Engineer: The target is ribosomal protein S18 acetylase RimI from Paenibacillus: MPIHIRETRSEDLKQLTALMHDYVVGFYNNPWPGDQAIELLINNLLEQQIGTQFVAEEDGKLIGFATLFFTYSTMKAERVTIMNDLFVTEAFREGETEANLFACCQQYTHEHGCAYMSWITAVTNERAQQLFDRLGAKRGDWVNYSI

The starting minibinder is: SRRLEYVDEKEARELAEELLRRGFKVVEFYLNEGGLWYTAVLVNEETGDEHVILFPKDDPEENRRVAEWLEELARQN

Co-folded model of the target and the binder:
């Protein structure tokens, strides 16, 4: 069955919440923020003011998603995007779905006049790094900090 | 409004045909910088709605025909 990638709709809420649970809890082993908090975030992203989400679907089933947030580059005085999430369920990782979700994010960034799209991945995630290298991404040389 | 989708070549043709029936015109068509997918931008000038269709380049003969068709429509605008 063909895999279709598109922007989210309100009807995606339940499936996307479940998919995000697989991502946050299953893939990253992080605590779940709660269905209500995640659904609020999805609804805010549906408004496309703070960013957007894309879903990959096969025969009505959501099998992947990506999340973009808008922010600014003060150096360029222009909007930019952060690709905060890029996730495909294990059964579909051997295909091109991740690359095609990435393509949607990159094109969305371009169509909104943003200066660039940026993201991070774990230093130990060789598979993701190889994907991004294949897609022509430039590795950064900044250290990521949080408090 | 604006919509953006990545679809296969068959869906790209079908979606573009439907949008043309709804009064959209192809205003841009190009191969992305990385050479991996085509982008078609369709606009309904009456409503201002925009639809962006992405589809893969490395497809057999059918994708080339869809790409040639959309490229020609873009030239007409």
């Amino acid at each position: 069955m063909p895999i279709h990638i598109r922007e989210t709709r309100s009807e995606d809420l339940k499936q996307l919440t479940a998919l995000m649970h697989d991502y946050v809890v299953g893939f990253y082993n992080n605590p779940w923020p709660g269905d209500q908090a995640i659904e609020l975030l999805i609804n805010n992203l549906l408004e496309q003011q703070i960013g957007t989400q894309f879903v990959a679907e096969e025969d009505g089933k959501l099998i992947g998603f990506a999340t973009l947030f808008f922010t600014y580059s003060t150096m360029k005085a222009e909007r930019v995007t952060i690709m905060n999430d890029l996730f495909v369920t294990e059964a579909f990782r051997e295909g091109e779905t991740e690359a095609n979700l990435f393509a949607c994010c990159q094109q969305y960034t371009h169509e909104h006049g943003c200066a660039y799209m940026s993201w991070i991945t774990a230093v130990t995630n060789e598979r993701a790094q190889q994907l991004f290298d294949r897609l022509g991404a430039k590795r950064g040389d900044w250290v990521n900090y949080s408090i | 409004s604006r919509r953006l989708e990545y679809v296969d070549e068959k869906e790209a043709r079908e979606l573009a045909e439907e949008l043309l029936r709804r009064g959209f015109k192809v205003v841009e068509f190009y191969l992305n910088e990385g050479g991996l997918w085509y982008t078609a931008v369709l606009v309904n000038e009456e409503t201002g709605d925009e639809h962006v269709i992405l589809f893969p380049k490395d497809d057999p003969e059918e994708n080339r025909r869809v790409a040639e068709w959309l490229e020609e429509l873009a030239r007409q605008n």

Analyst: All structures and binding effects here, however plausible, are computed rather than measured.

Engineer: Tell me whether changing the binder's Leu36 to Lys and Thr39 to Ile affects binding. Leu36 grazes target Leu135, and Thr39 hydrogen-bonds to target Gln107.

Analyst: It seems to: predicted binding weakens sharply. The variant has no reliable placement on the target, and neither substitution can be blamed alone.

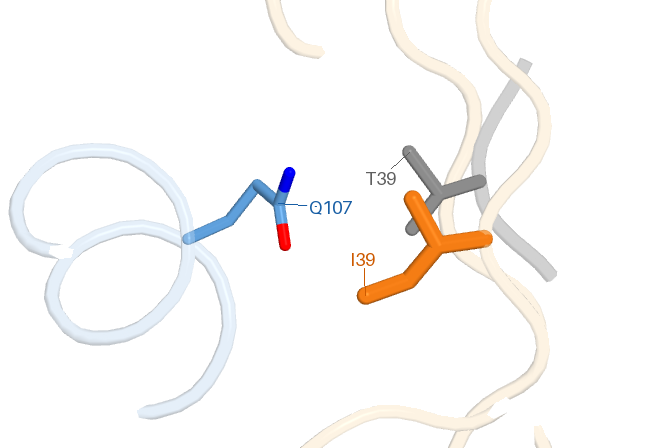
Thr39 to Ile, with the old side chain gray, the new one orange and target Gln107 blue. These views use one predicted model apiece and draw its polar contacts as dashes; only those that persist from model to model count as bonds in the text.

Engineer: Does Trp37 to His with Thr39 to Val impair binding? Both sit on the binder's third strand, against target Ala103 and Gln107 respectively.

Analyst: No, predicted binding improves, and this becomes the reference. His37 only brushes Ala103, while Val39 rests on Gln107 without a hydrogen bond. That bond seems dispensable, though either substitution could supply the gain.

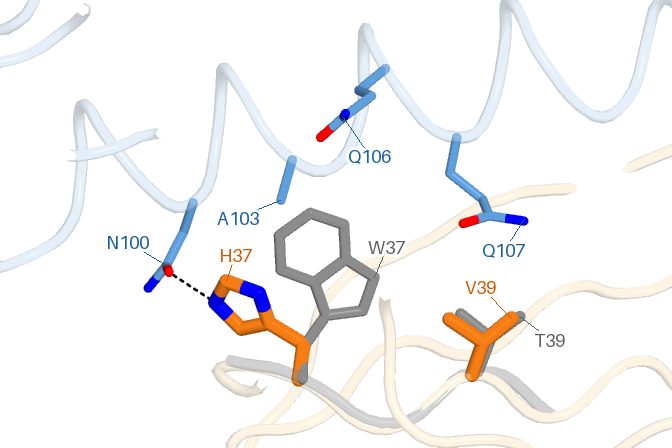
Trp37 to His and Thr39 to Val, near target Ala103 and Gln107.

Engineer: Is the binder worse than the reference after His37 to Arg and Val52 to Asn? His37 skims target Ala103, and Val52, on the fourth strand, contacts target Glu111.

Analyst: Yes, it is expected to bind far worse. No dependable complex emerges to show why.

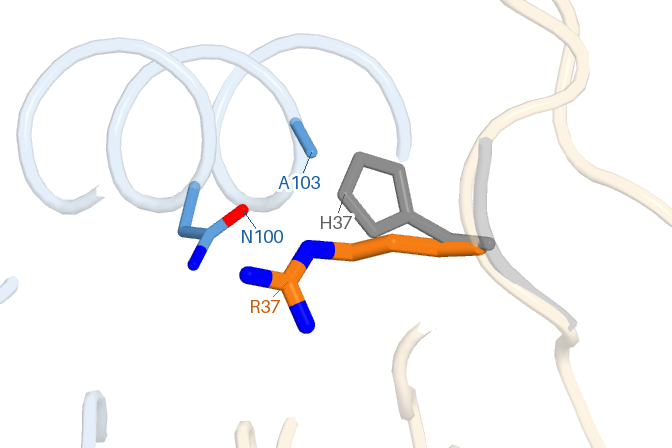
His37 to Arg, laid onto the reference pose near target Asn100 and Ala103.

Engineer: Any binding penalty from Leu4 to Arg? This first-strand leucine nestles among target Phe54, Cys104, Gln107 and Tyr108.

Analyst: Yes, a large predicted penalty, with no convincing bound arrangement. That mostly nonpolar pocket probably accommodates a long, charged side chain poorly.

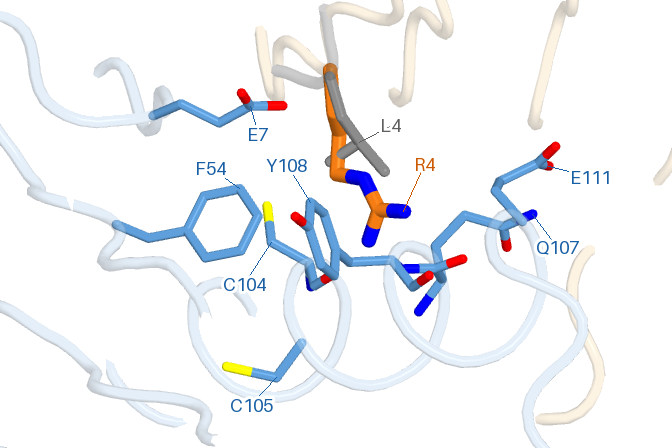
Leu4 to Arg, laid onto the reference pose among target Phe54, Cys104 and Tyr108.

Engineer: What's the verdict on Leu4 to Asn, Glu5 to Leu and Asp8 to Leu? Leu4 fills that pocket, Glu5 hydrogen-bonds to target His4, and Asp8 touches target Pro2.

Analyst: Unfavourable, with much weaker predicted binding and an uncertain pose. A small polar residue in the pocket is a plausible cause, but the other substitutions may contribute.

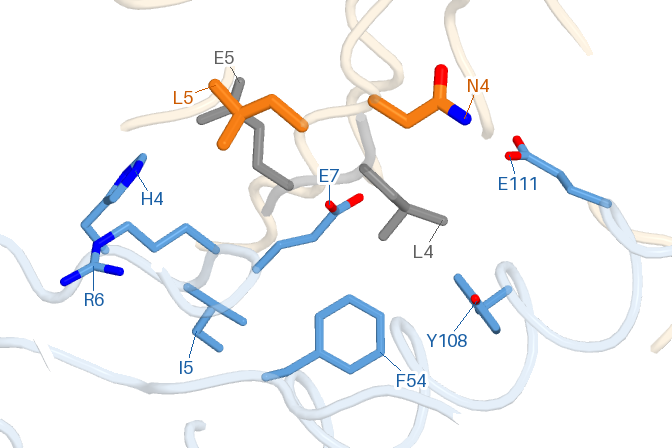
Leu4 to Asn and Glu5 to Leu, near target His4, Phe54 and Tyr108.

Engineer: Tell me whether Tyr6 to Val with Val39 to Asn affects binding. Tyr6 pairs its backbone with target Ile5 and hydrogen-bonds to target Asn100; Val39 leans on target Gln107.

Analyst: It seems to: modelled binding falls steeply, and the placement is unreliable. Losing the aromatic side chain, the valine's nonpolar contact or both could explain it.

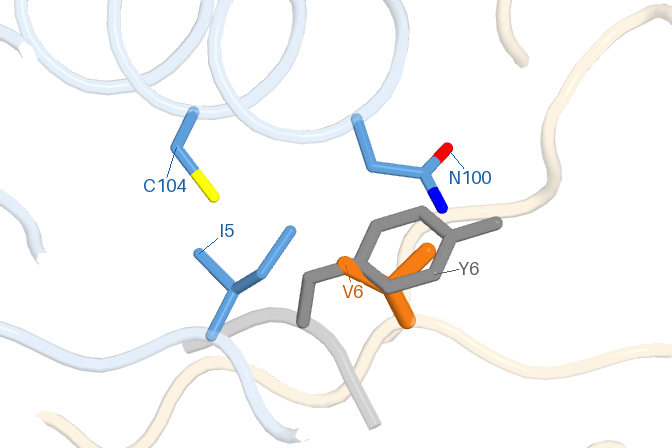
Tyr6 to Val, near target Ile5, Asn100 and Cys104.

Engineer: Does Asp8 to Asn with Glu50 to Gln impair binding? Asp8 meets target Pro2 from a loop, and fourth-strand Glu50 lies near the similarly charged target Glu111.

Analyst: No, predicted binding is left intact, and the reference stays. Gln50 hydrogen-bonds to Glu111, while Asn8 hardly reaches Pro2. The effects may be small or may cancel.

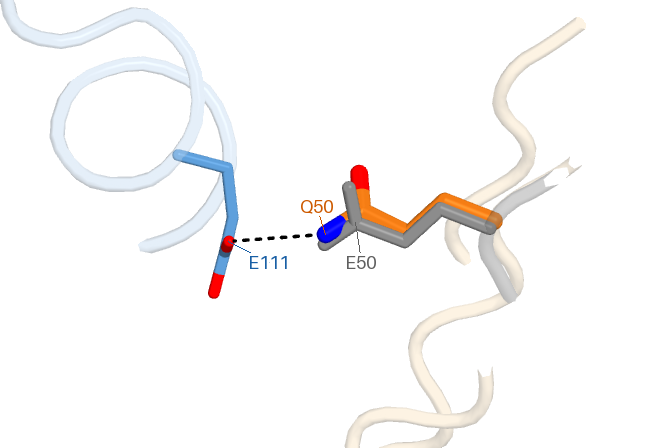
Glu50 to Gln, beside target Glu111.

Engineer: Is the binder worse after Leu4 to Ile, in the pocket by target Phe54 and Tyr108?

Analyst: No, it is predicted to bind about the same, so the reference keeps leucine. Isoleucine preserves the pocket contacts and a backbone hydrogen bond to target Glu7, probably because it is similarly sized and nonpolar.

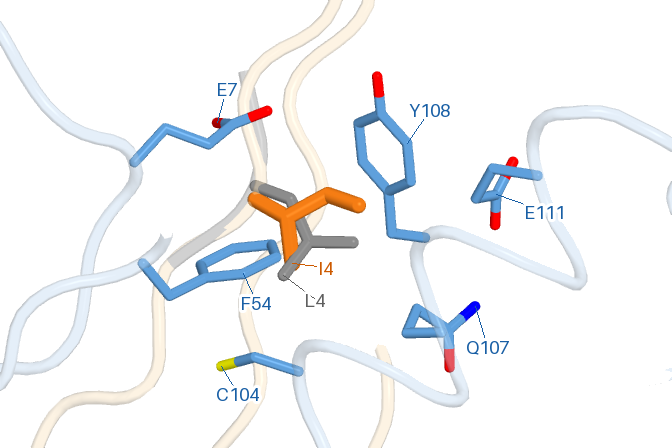
Leu4 to Ile, among target Glu7, Phe54 and Tyr108.

Engineer: Any penalty from Glu50 to Arg, replacing the acid beside target Glu111?

Analyst: None; it's a predicted bonus, and this becomes the reference. Arg50 forms a salt bridge with Glu111, and binder Glu28 no longer sits close to that acid. Turning repulsion into attraction is the likely reason.

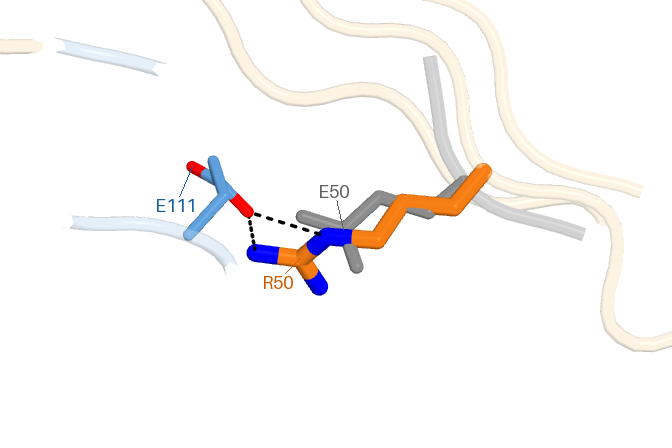
Glu50 to Arg, beside target Glu111.

Engineer: What's the verdict on Leu4 to Ile, Gly34 to Thr and Pro60 to Ser? Leu4 occupies the pocket; the other two are loop residues without steady target contacts.

Analyst: Favourable: predicted binding improves greatly, and all three enter the reference. Ile4 regains the backbone bond to target Glu7, which the previous reference lacks, and touches target Glu111 instead of Cys104. Thr34 grazes target Gln106 and Leu135, and Ser60 makes no lasting contact. Isoleucine alone is neutral in the earlier background, so these contacts don't fully explain the gain.

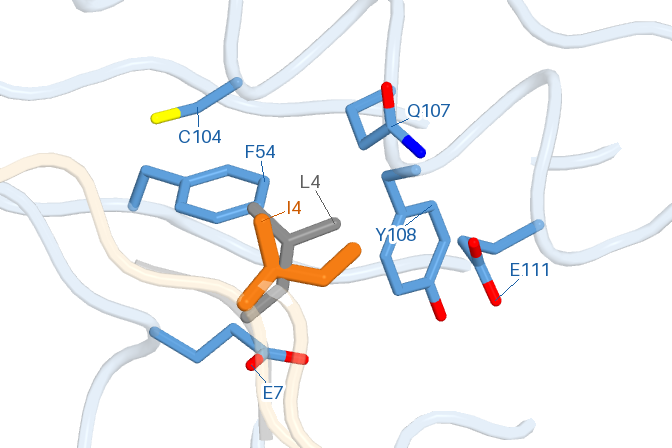
Leu4 to Ile, among target Glu7, Phe54, Tyr108 and Glu111.

Engineer: Tell me whether Ile4 to Met, Arg22 to Glu and His37 to Arg affect binding. Ile4 holds the pocket, helical Arg22 has no steady target contact, and His37 now hydrogen-bonds to target Asn100.

Analyst: They seem to: computed binding weakens greatly. Met4 and Arg37 keep their predecessors' contacts and Glu22 gains none, although binder Val52 leaves target Gln107. The contacts explain little of this drop.

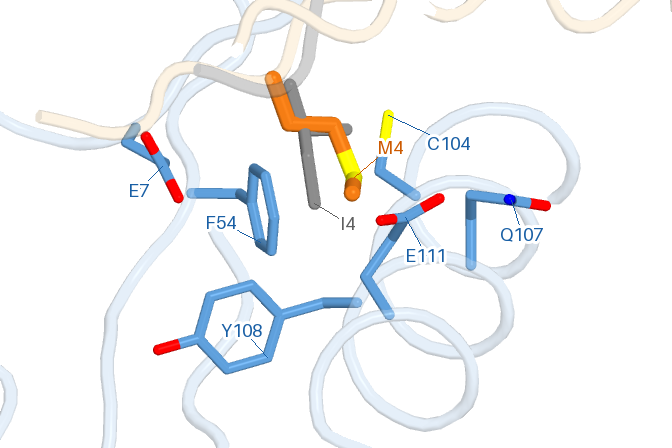
Ile4 to Met, among target Phe54, Cys104 and Tyr108.

Engineer: Does Val7 to Met with Leu36 to Tyr impair binding? Both are in loops, with Val7 against target His4 and Leu36 just reaching target Leu135.

Analyst: No, predicted binding holds level, and the reference stays. Met7 still meets His4, and Tyr36 lies more fully against Leu135. Extra bulk here apparently adds little.

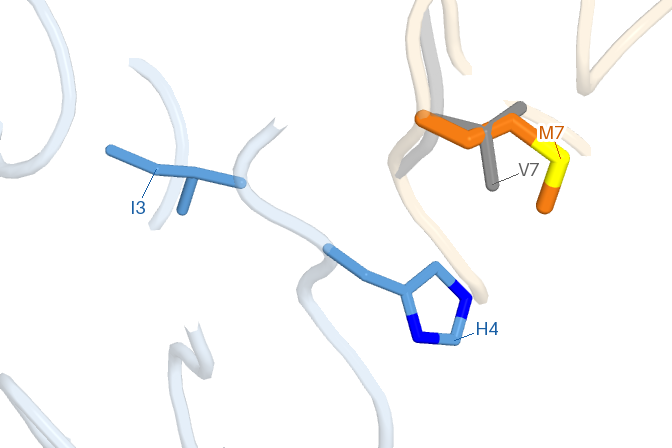
Val7 to Met, near target Ile3 and His4.

Engineer: Is the binder worse after Arg2 to Tyr? This first-strand arginine hydrogen-bonds to the backbone of target Glu111.

Analyst: Yes, it is predicted to bind worse. Tyr2 lies against target Tyr108, Glu111 and His112, but that apparently cannot replace the hydrogen bond or a positive charge near Glu111.

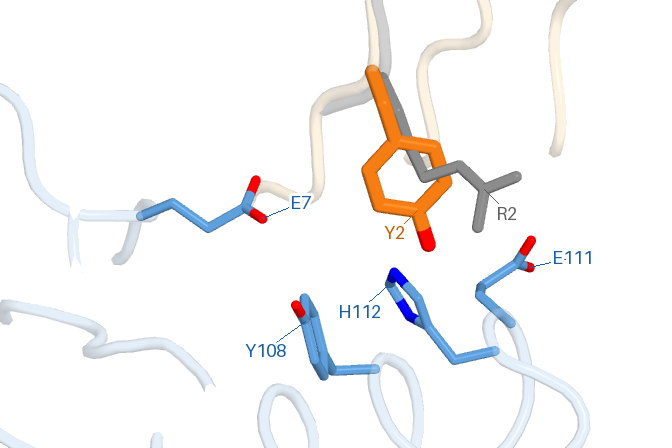
Arg2 to Tyr, near target Tyr108, Glu111 and His112.

Engineer: Any penalty from Leu36 to Asp with Leu54 to Phe? Leu36 skims target Leu135, and fourth-strand Leu54 presses against target Ala103 and Gln107.

Analyst: Yes, a heavy predicted penalty, with no trustworthy pose. Phenylalanine may crowd the target helix, or aspartate may be ill suited to its nonpolar neighbour.

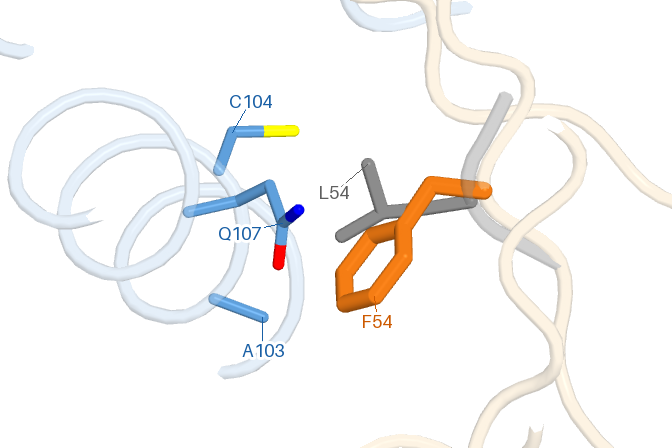
Leu54 to Phe, near target Ala103, Cys104 and Gln107.

Engineer: What's the verdict on Asp8 to Phe, Val41 to His and Leu54 to Ser? Asp8 and Val41 lightly touch target Pro2 and Glu111 respectively, while Leu54 rests on that helix.

Analyst: Unfavourable, with far weaker predicted binding and no settled complex. Serine may be too small and polar to replace Leu54, but its effect isn't isolated.

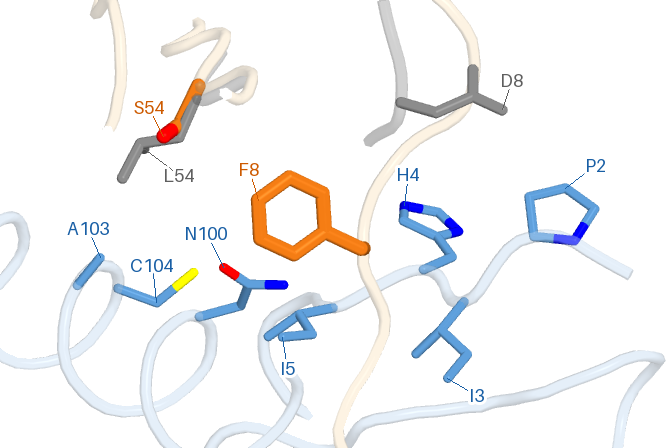
Asp8 to Phe and Leu54 to Ser, laid onto the reference pose near target Pro2 and Ala103.

Engineer: Tell me whether Ile4 to Gln with Tyr30 to Phe affects binding. Ile4 sits in the pocket, and second-strand Tyr30 hydrogen-bonds to target Gln107.

Analyst: It seems to: predicted binding weakens. Gln4 stays in the pocket and bonds to the target backbone at Cys104 and Tyr108, but loses the bond to Glu7. Phe30, lacking a hydroxyl, only grazes Gln107. Either the added polarity in the pocket or the lost bonds could be responsible.

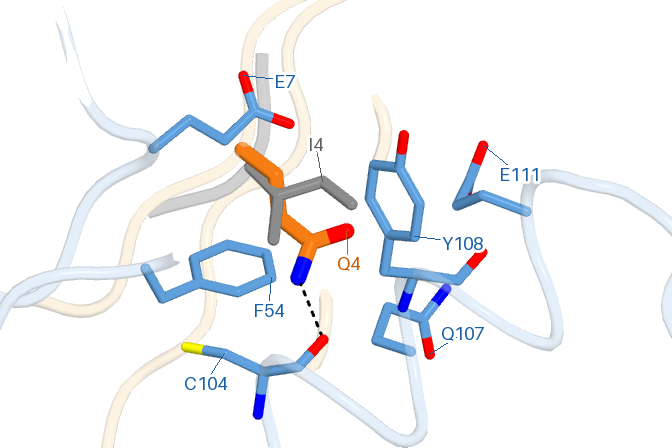
Ile4 to Gln, among target Glu7, Cys104 and Tyr108.

Engineer: Do Glu5 to Met, Glu11 to Ile and Thr34 to Met impair binding? Glu5 bonds to target His4, helical Glu11 touches target Pro2, and Thr34 brushes target Gln106 and Leu135.

Analyst: Yes, modelled binding is impaired. Met5 loses His4 and Ile11 loses Pro2, while binder Arg2 and His37 lose their bonds to target Glu111 and Asn100. New contacts, including Met34 against target Leu135 and Gly136, apparently don't compensate.

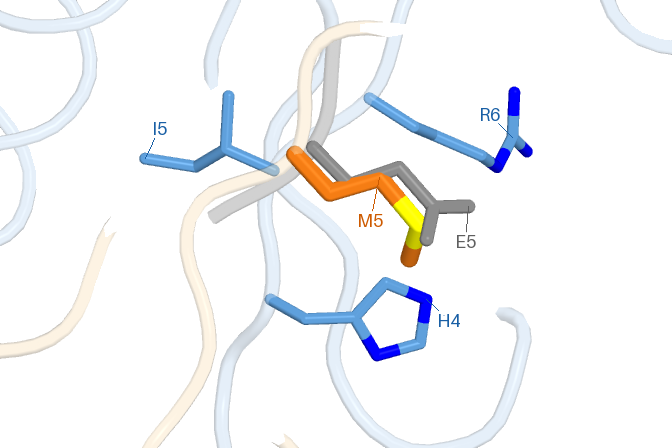
Glu5 to Met, near target His4, Ile5 and Arg6.

Engineer: Is the binder worse after Val7 to Ile and Val52 to Ser? Val7 contacts target His4, and Val52 contacts target Gln107 and Glu111.

Analyst: No, it is expected to bind about the same, so the reference stands. Ile7 keeps the His4 contact, and Ser52 hydrogen-bonds to Glu111, perhaps offsetting lost packing.

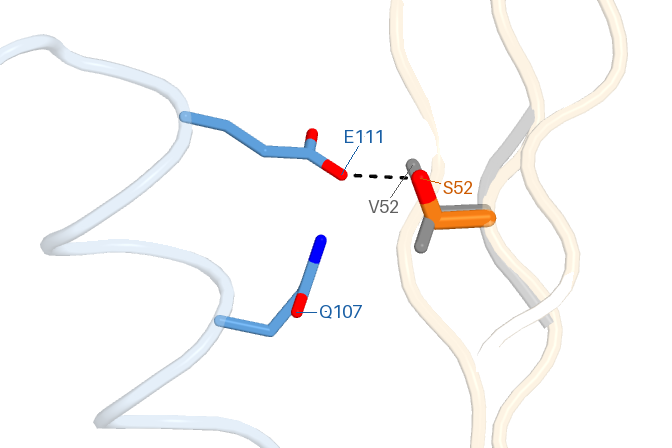
Val52 to Ser, near target Gln107 and Glu111.

Engineer: Which design is best overall?

Analyst: The one carrying Leu4 to Ile, Gly34 to Thr, Trp37 to His, Thr39 to Val, Glu50 to Arg and Pro60 to Ser. It has a confidently modelled interface and is predicted to bind far better than the start: SRRIEYVDEKEARELAEELLRRGFKVVEFYLNETGLHYVAVLVNEETGDRHVILFPKDDSEENRRVAEWLEELARQN

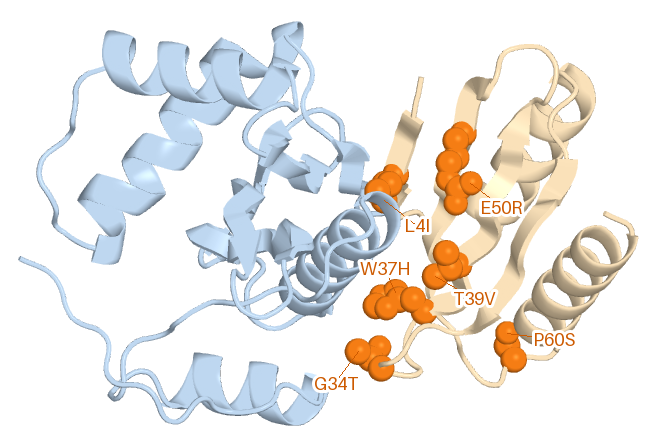
The whole final complex, with the target pale blue, the binder pale orange and side chains that differ from the start as orange spheres.

Engineer: What does this target want from a binder?

Analyst: The predictions favour a first strand that pairs with the target's strand at Ile5 and puts leucine or isoleucine at binder position 4, against target Phe54 and Tyr108. Near target Glu111, they favour arginine at binder positions 2 and 50.

Less certainly, since these positions only change in combinations, they favour hydrogen bonds from binder Glu5, Tyr6 and Tyr30 to target His4, Asn100 and Gln107 respectively, with binder His37, Val39 and Leu54 against the target helix. Binder positions 7 and 52 tolerate some variety.

They argue against charged or polar residues in the pocket, an acid facing target Glu111, a much larger or smaller residue at binder position 54, and giving up the hydrogen bonds of binder Arg2 or Glu5 for extra nonpolar contact.